Interviewer: The target is the energy transducer TonB from Dokdonella sp., and the binder is a 64-residue minibinder.

Target sequence: MANALARVLWVLALVAPSQAMGCEVLEKLPHPGTFKRVCPNFPCPPMYPRTAVRERLEGNVVLRVRVAADGSVLGASILKASAHSVLDEAAVQYVRASHFPVYTPPGSSAPACYLVRVPIAFRFEGSVDKS

Starting design: NDDPNYTYTFTDYIPVKTKDGEEMLQPVFIFVATDRDLESEEEKEELREKVKDYAEEFAKELFQ

Co-folded model of the target and the binder:
């Protein structure tokens, strides 16, 4: 006996909404301020990798960071890499351990997620000869 | 020598114009490493001025 009810059950199960969260794209942070690093494990890891300091590596990294409604980081991707992957990785680790400003869109009663570009620079300032 | 790294973190907000002519503040995050600790306020202020110059250059490159 063909089961005609199986087609009905499939219709009810076929549309699980894809919860693709549309985060607002911001070209700038919504407010001036400093984001704060959150270190769930003590002590906090160094922001400038020791190997990179030893080798005097410098560079610029631009990340695209997805920030949750509560200011936590959902993800980060590299928009512009430096010449040194160790710096790129450090930049990603830094922002993933950070808390960003909460953003409430105009006309909304609730905070929203957002995407923002985060330029990060690594610079070495070596000492001159000292006695 | 495996002396401790001395690192400093600066966040600076650089005014820029988009290609549409809108003004905005671009955050720039600068990590600086040195081979010695900066102890005087004069040295820290000098570093802060250098960091401001880096941040301005970086922000201009981003929106060029």
């Amino acid at each position: 006996m063909a089961n005609a009810l199986a087609r009905v059950l499939w219709v009810l199960a076929l549309v699980a909404p894809s919860q693709a969260m549309g985060c607002e794209v911001l070209e700038k942070l919504p407010h001036p301020g400093t984001f704060k690093r959150v270190c769930p494990n003590f002590p906090c890891p160094p922001m400038y990798p020791r190997t990179a300091v030893r080798e005097r590596l410098e560079g610029n990294v631009v990340l695209r960071v997805r920030v949750a409604a509560d200011g936590s980081v959902l993800g980060a991707s590299i928009l512009k890499a430096s010449a040194h992957s160790v710096l790129d990785e450090a930049a990603v680790q830094y922002v993933r351990a950070s808390h960003f400003p909460v953003y409430t869109p105009p006309g909304s009663s609730a905070p929203a997620c957002y995407l923002v570009r985060v330029p990060i620079a690594f610079r070495f300032e070596g000492s001159v000869d000292k006695s | 020598n495996d002396d401790p790294n001395y690192t400093y973190t600066f966040t600076d907000y650089i005014p820029v114009k988009t290609k549409d002519g809108e003004e905005m503040l671009q955050p720039v995050f600068i990590f600086v490493a040195t081979d010695r600790d900066l102890e005087s306020e004069e040295e820290k202020e000098e570093l802060r001025e250098k960091v401001k110059d880096y941040a301005e250059e970086f922000a201009k490159e981003l929106f060029q």

How does the binder sit?

Designer: Its second strand pairs with the edge of a target strand, with binder Phe29, Phe31 and Ala33 making backbone hydrogen bonds along the stretch from Pro119 to Glu125. Its helix lies alongside, bringing Lys50, Tyr54, Phe58 and Leu62 against the target. All structures and binding changes here are computer predictions, not measurements.

Interviewer: What happens with the binder mutations Pro4Tyr and Leu25Ile?

Designer: Together they are expected to enhance affinity, and this mutant becomes the working design. Pro4, in a loop, has no lasting contact, whereas tyrosine reaches the target's Arg56 and Phe124. Strand position 25 only grazes the target with either side chain. The new aromatic contact is the likelier cause, though neither mutation is tested alone.

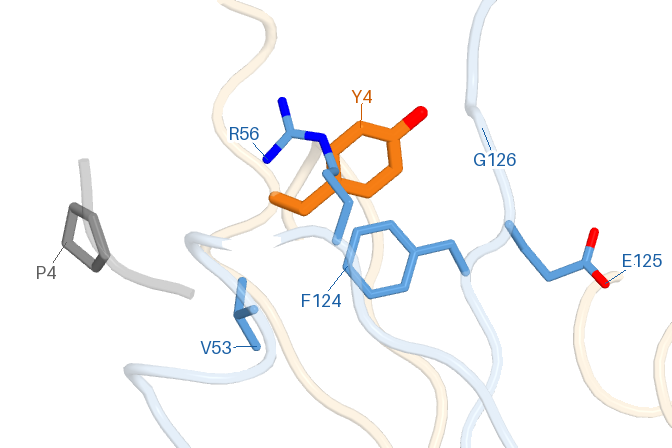
Pro4Tyr near target Arg56 and Phe124, with the old binder laid onto the new pose, the old side chain gray, the new one orange and target residues blue. These views use one predicted model apiece and draw its polar contacts as dashes; some don't hold up in repeat predictions, and the text doesn't count them.

Interviewer: And Tyr4Glu with Tyr13Val and Phe29Trp?

Designer: That combination is expected to reduce affinity, so it is dropped. Glu4 gives up the target's Arg56 and Phe124. On the first strand, Val13 loses tyrosine's hydrogen bond to target Gly33 and its contact with Phe35. Trp29 touches more of the target than phenylalanine does, but the pose shifts. Either the lost rings or the added bulk could be responsible.

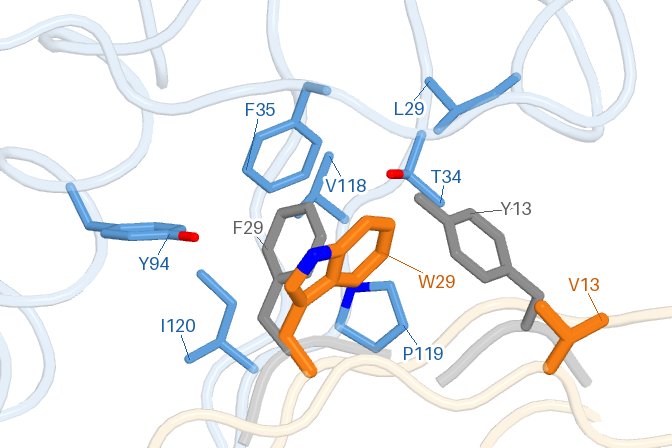
Phe29Trp and Tyr13Val, with target residues including Thr34, Phe35, Tyr94 and Ile120.

Interviewer: What about Val51Phe?

Designer: It is expected to enhance affinity, and it joins the working design. From the binder's helix, valine hardly reaches the target's Glu125, while phenylalanine lies against Arg123, Glu125 and Val128. Charged side chains have nonpolar stems, and the ring probably gains by covering them. Binder Thr34 also picks up a hydrogen bond to Glu125.

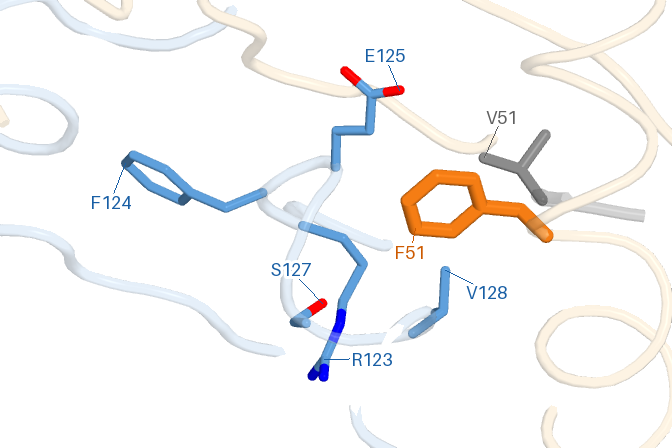
Val51Phe beside target Arg123, Glu125 and Val128.

Interviewer: How does Pro27Ile fare?

Designer: Predicted affinity stays about level, so proline remains. This second-strand position rests on the target's Leu29, and isoleucine adds Phe35. That extra hydrophobic contact brings no evident benefit.

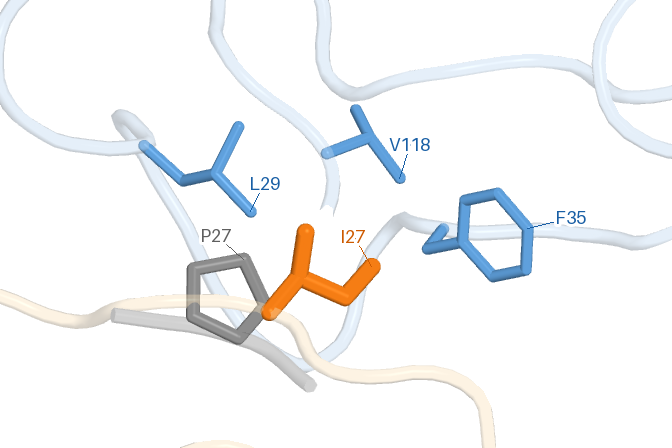
Pro27Ile with target Leu29, Phe35 and Val118.

Interviewer: What does Tyr54Asp do?

Designer: It is expected to leave affinity much the same, and is not kept. The helix tyrosine touches and hydrogen-bonds to the target's Asn60 and Arg123. Aspartate replaces all that with a salt bridge to Arg123, apparently an even trade.

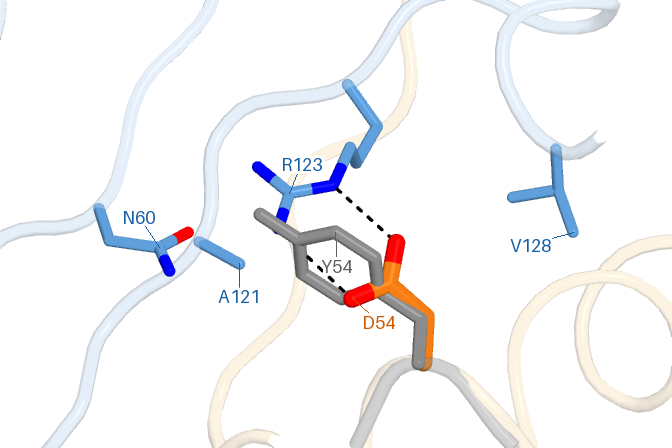
Tyr54Asp near target Asn60 and Arg123.

Interviewer: Suppose Thr9Pro, Pro27Ile and Leu62Val come together?

Designer: No real change in affinity is expected, and the working design stands. On the first strand, Thr9 only brushes the target's Tyr94, while proline meets Met47. Ile27 again adds target Phe35. In the helix, valine keeps leucine's contacts with the target's Val62 and Pro119, so a smaller hydrophobic residue seems adequate there.

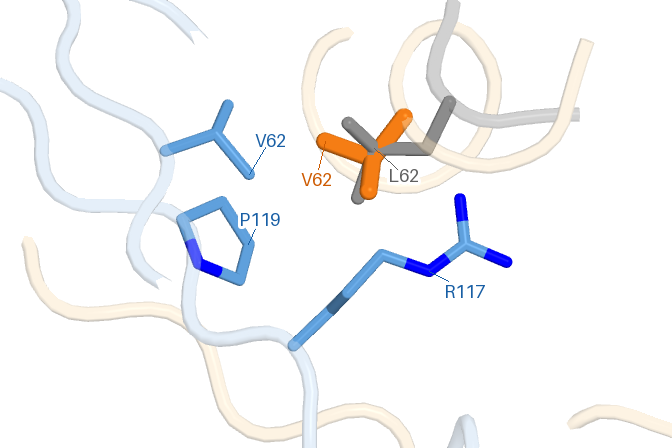
Leu62Val facing target Val62, Arg117 and Pro119.

Interviewer: And Val32Ala alone?

Designer: Affinity is predicted to hold steady, and valine stays. In the pairing strand, valine leans on the target's Glu125, whereas alanine merely skims Tyr48 and Arg123. Valine's contact looks dispensable, perhaps because binder Lys50 now lies against Glu125.

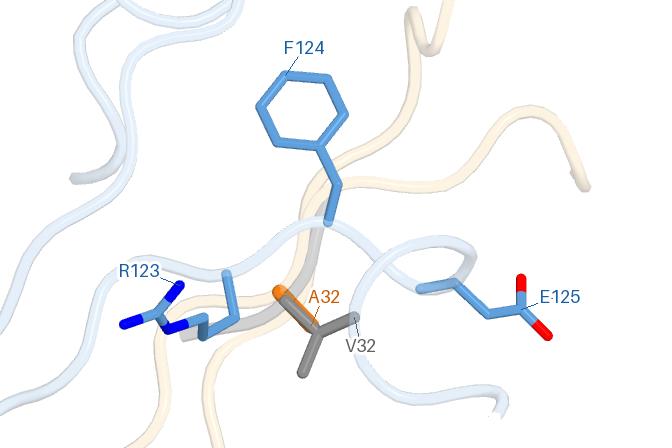
Val32Ala with target Arg123, Phe124 and Glu125.

Interviewer: What comes of Glu43Ala?

Designer: This mutant is expected to bind about as well as the working design, and is set aside. Neither side chain at this helix position has a steady contact with the target, which fits the indifference.

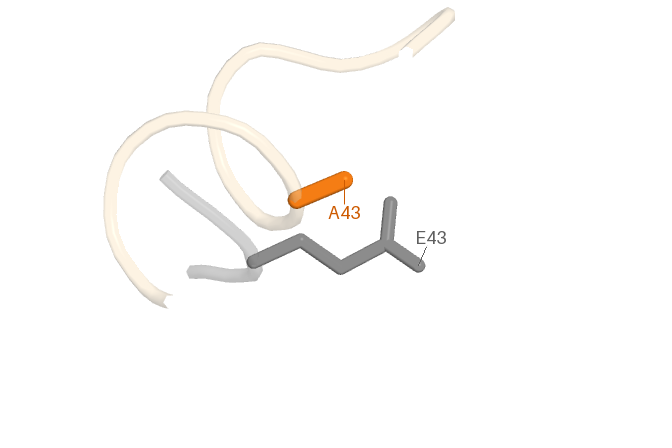
Glu43Ala, with no target residue close enough to draw.

Interviewer: How about Tyr4Phe, Arg36Gln and Phe58Val?

Designer: They are expected to reduce affinity and are not carried forward. Phe4 preserves tyrosine's contacts, making it the least likely cause. Gln36, in a loop, loses arginine's salt bridge to the target's Glu125. In the helix, Phe58 spans the target's Asn60, Val62, Pro119, Ile120 and Ala121, but valine reaches only Pro119. The lost charge and the uncovered patch may both matter.

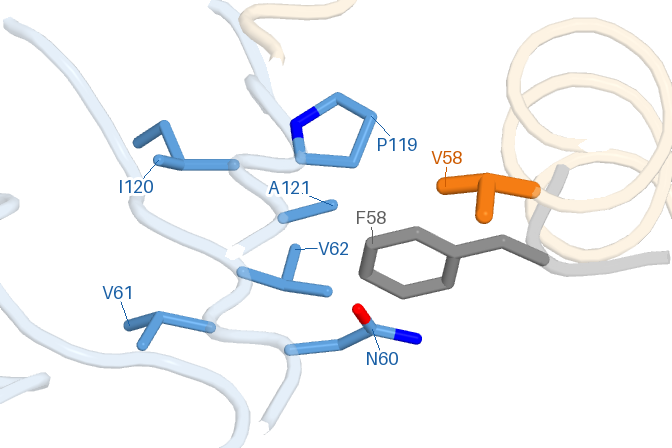
Phe58Val opposite target Asn60, Val62, Pro119, Ile120 and Ala121.

Interviewer: What of Phe31Leu, Val32Gln and Phe58Trp?

Designer: This mutant is expected to reduce affinity sharply, so it is discarded. Phe31 sits among the target's Met47, Tyr94, Ile120 and Phe122, and leucine loses Ile120. Gln32 lets go of target Glu125, though alanine does that without penalty. Trp58, despite its size, no longer touches the target's Val62. These modest changes don't readily explain so large a drop.

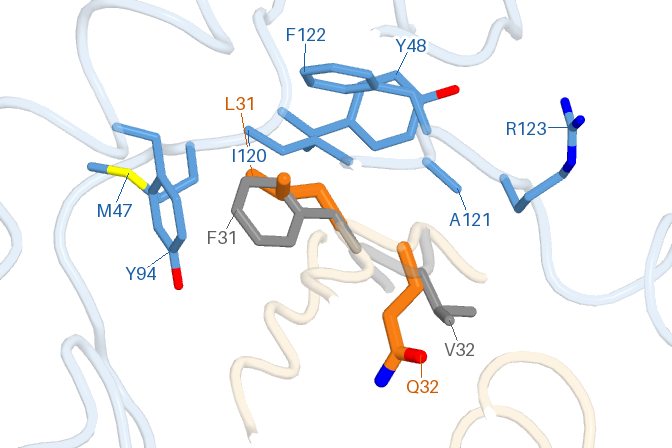
Phe31Leu and Val32Gln, with target residues including Met47, Tyr94, Ile120 and Phe122.

Interviewer: And Thr9Pro with Met24Ile and Phe31Ile?

Designer: The three are expected to enhance affinity, and all enter the working design. Pro9 now contacts both Met47 and Tyr94 on the target. Ile31 keeps the strand's hydrogen bonds and exchanges target Ile120 for Tyr48. Ile24, earlier in that strand, retains target Lys28 but loses Glu27. Pro9 and Ile31 may fit the hydrophobic patch well together, and isoleucine's branching suits a strand, but no single mutation can take the credit.

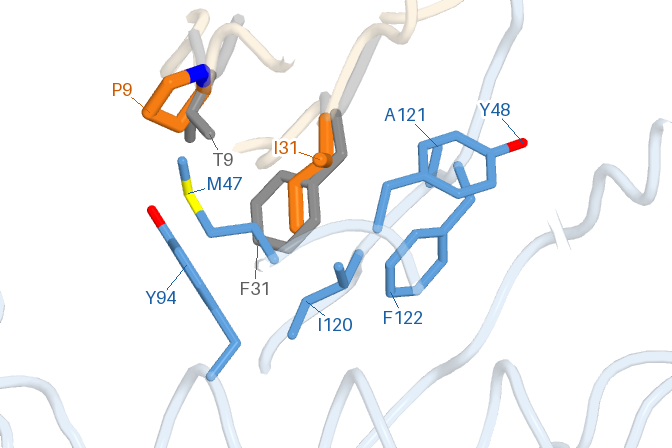
Phe31Ile and Thr9Pro, with target residues including Met47, Tyr48, Tyr94 and Phe122.

Interviewer: What happens with Glu23Asp, Phe29Pro and Lys50Arg?

Designer: Expected affinity scarcely moves, and none is adopted. Strand position 23 stays clear of the target, and Arg50 preserves lysine's salt bridge to target Glu125. Proline has no backbone NH, and Pro29 loses the pairing with target Pro119. It also gives up Val118, but still contacts Phe35 and Ile120 and adds Tyr94, which may compensate.

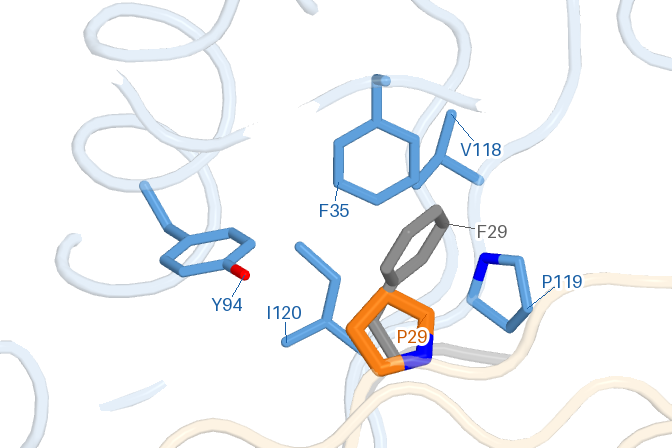
Phe29Pro among target Phe35, Tyr94, Val118, Pro119 and Ile120.

Interviewer: And Thr7Val, Tyr54Phe and Glu56Ile?

Designer: Again the prediction is for similar affinity, leaving the working design unchanged. On the first strand, Val7 meets the target's Met47 and Tyr48 just as threonine does. Helix position 56 makes no steady contact either way. Phe54 lacks tyrosine's hydrogen bonds and lies against target Ala121, Arg123 and Val128. Taken with the aspartate result, this suggests that the hydroxyl is optional.

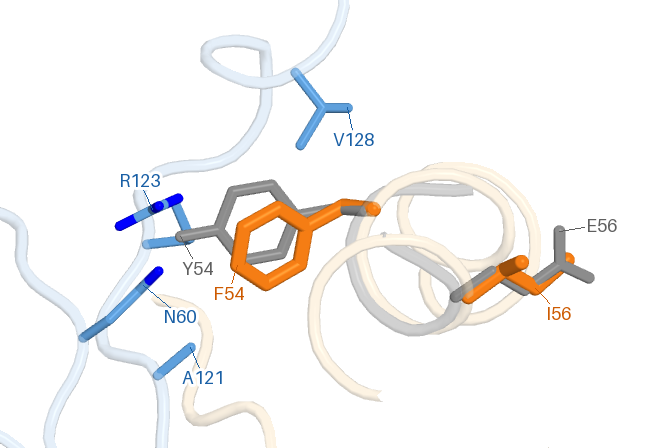
Tyr54Phe and Glu56Ile, with target Asn60, Ala121, Arg123 and Val128.

Interviewer: How do Ile31Lys and Val32Leu turn out?

Designer: The pair is expected to reduce affinity, so it goes no further. Lysine keeps the backbone pairing and swaps target Tyr48 for Ile120, but puts a charge among Met47, Tyr94 and Phe122. Leu32 keeps target Glu125 and adds Phe124. Burying the charge is a plausible cost, although leucine could contribute.

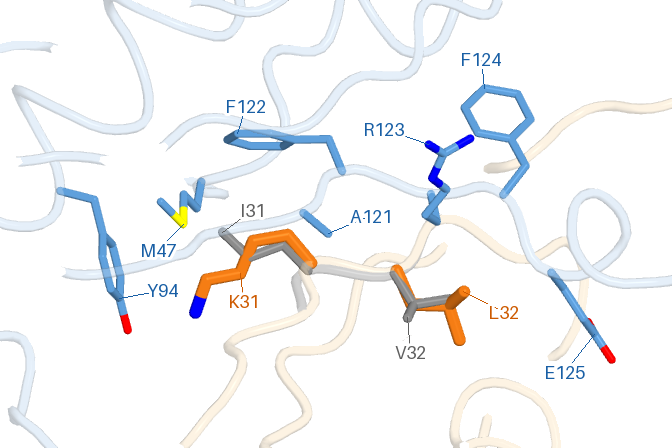
Ile31Lys and Val32Leu, with target residues including Met47, Tyr94, Phe122, Phe124 and Glu125.

Interviewer: What about Val28Trp with Thr34His?

Designer: Here too the mutations are expected to reduce affinity, and both are left behind. In the pairing strand, Trp28 only grazes the target's Pro119, as valine does, so its bulk adds no contact. His34 still touches target Glu125 but lacks threonine's hydrogen bond. That loss may matter, as may the binder's lost contacts with target Lys28, Leu29 and Tyr48.

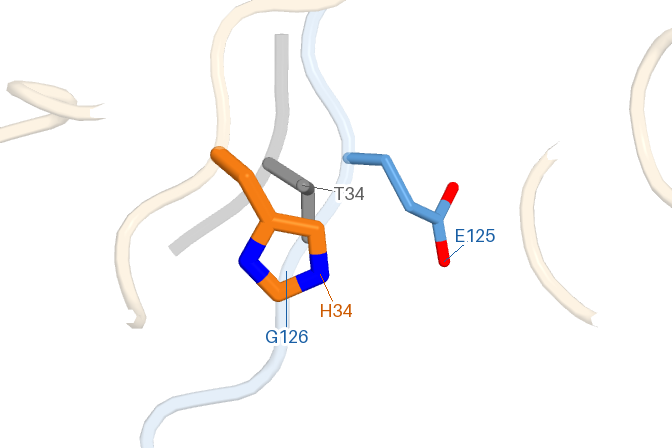
Thr34His next to target Glu125 and Gly126.

Interviewer: And Pro9Leu with Val32Lys?

Designer: They are expected to reduce affinity greatly, and the working design stays. Leu9 keeps the target's Tyr94 but loses Met47. Lys32 forms no salt bridge with target Glu125 and instead drifts out of contact with it. Binder Thr34 and Lys50 also lose their bonds to that glutamate, so the long side chain may be disturbing its neighbours, though its effect can't be separated from leucine's.

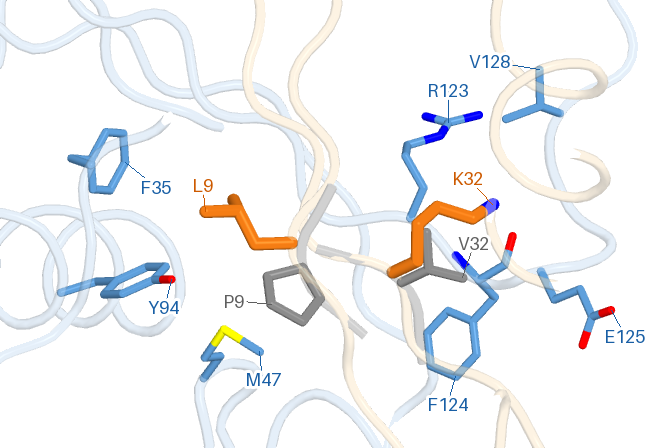
Val32Lys and Pro9Leu, with target residues including Met47, Tyr94, Arg123 and Glu125.

Interviewer: What do Pro27Thr and Phe51Pro do?

Designer: They are expected to reduce affinity steeply, and neither is kept. Thr27 still rests on the target's Leu29. Pro51 loses the ring's contacts with target Arg123, Glu125 and Val128, and the pose shifts. Since valine here also supports little contact, the size of the drop may owe something to proline disrupting the helix.

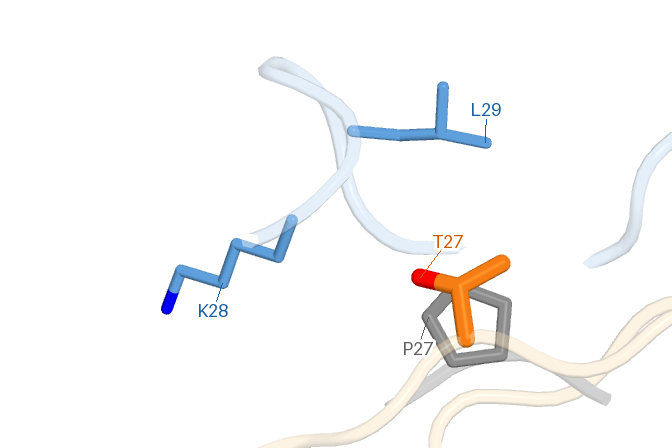
Pro27Thr near target Lys28 and Leu29.

Interviewer: Which design comes out best overall?

Designer: The one carrying Pro4Tyr, Thr9Pro, Met24Ile, Leu25Ile, Phe31Ile and Val51Phe. Together they are expected to enhance affinity greatly over the start, and the interface is predicted with confidence.

Final design: NDDYNYTYPFTDYIPVKTKDGEEIIQPVFIIVATDRDLESEEEKEELREKFKDYAEEFAKELFQ

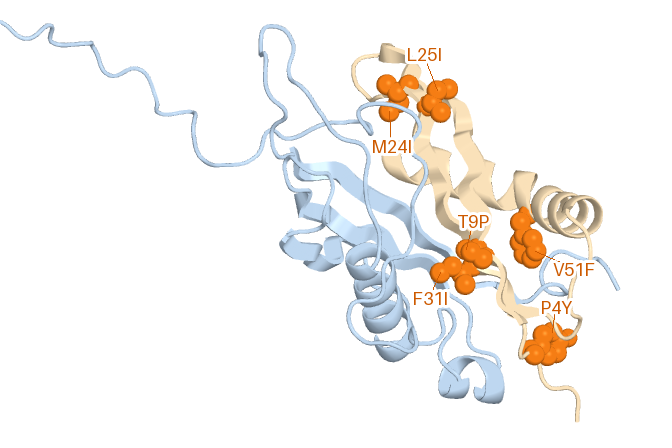
The whole final complex, with the target pale blue, the binder pale orange and side chains that differ from the start as orange spheres.

Interviewer: So what does this target want from a binder?

Designer: The predictions favor a strand paired along the target's Pro119 to Glu125, through binder positions 29, 31 and 33, with hydrophobic side chains on either side. The clearest gain is phenylalanine at binder position 51, covering target Arg123, Glu125 and Val128. Evidence from combined mutations supports a ring at 4 against target Arg56 and Phe124, Pro9 and Ile31 against the Met47 and Tyr94 patch, and Phe58 across target Val62 and Pro119 to Ala121.

Around the target's Glu125, the favored designs keep a hydrogen bond from binder Thr34 and positive charges at 36 and 50. Binder positions 27, 43 and 54 look more forgiving, and 32 accepts valine or alanine.

The predictions argue against a charge at 31, longer side chains at 32, proline at helix position 51, and tryptophan at 28, 29 or 58, though each of those warnings comes from a mutant with several mutations.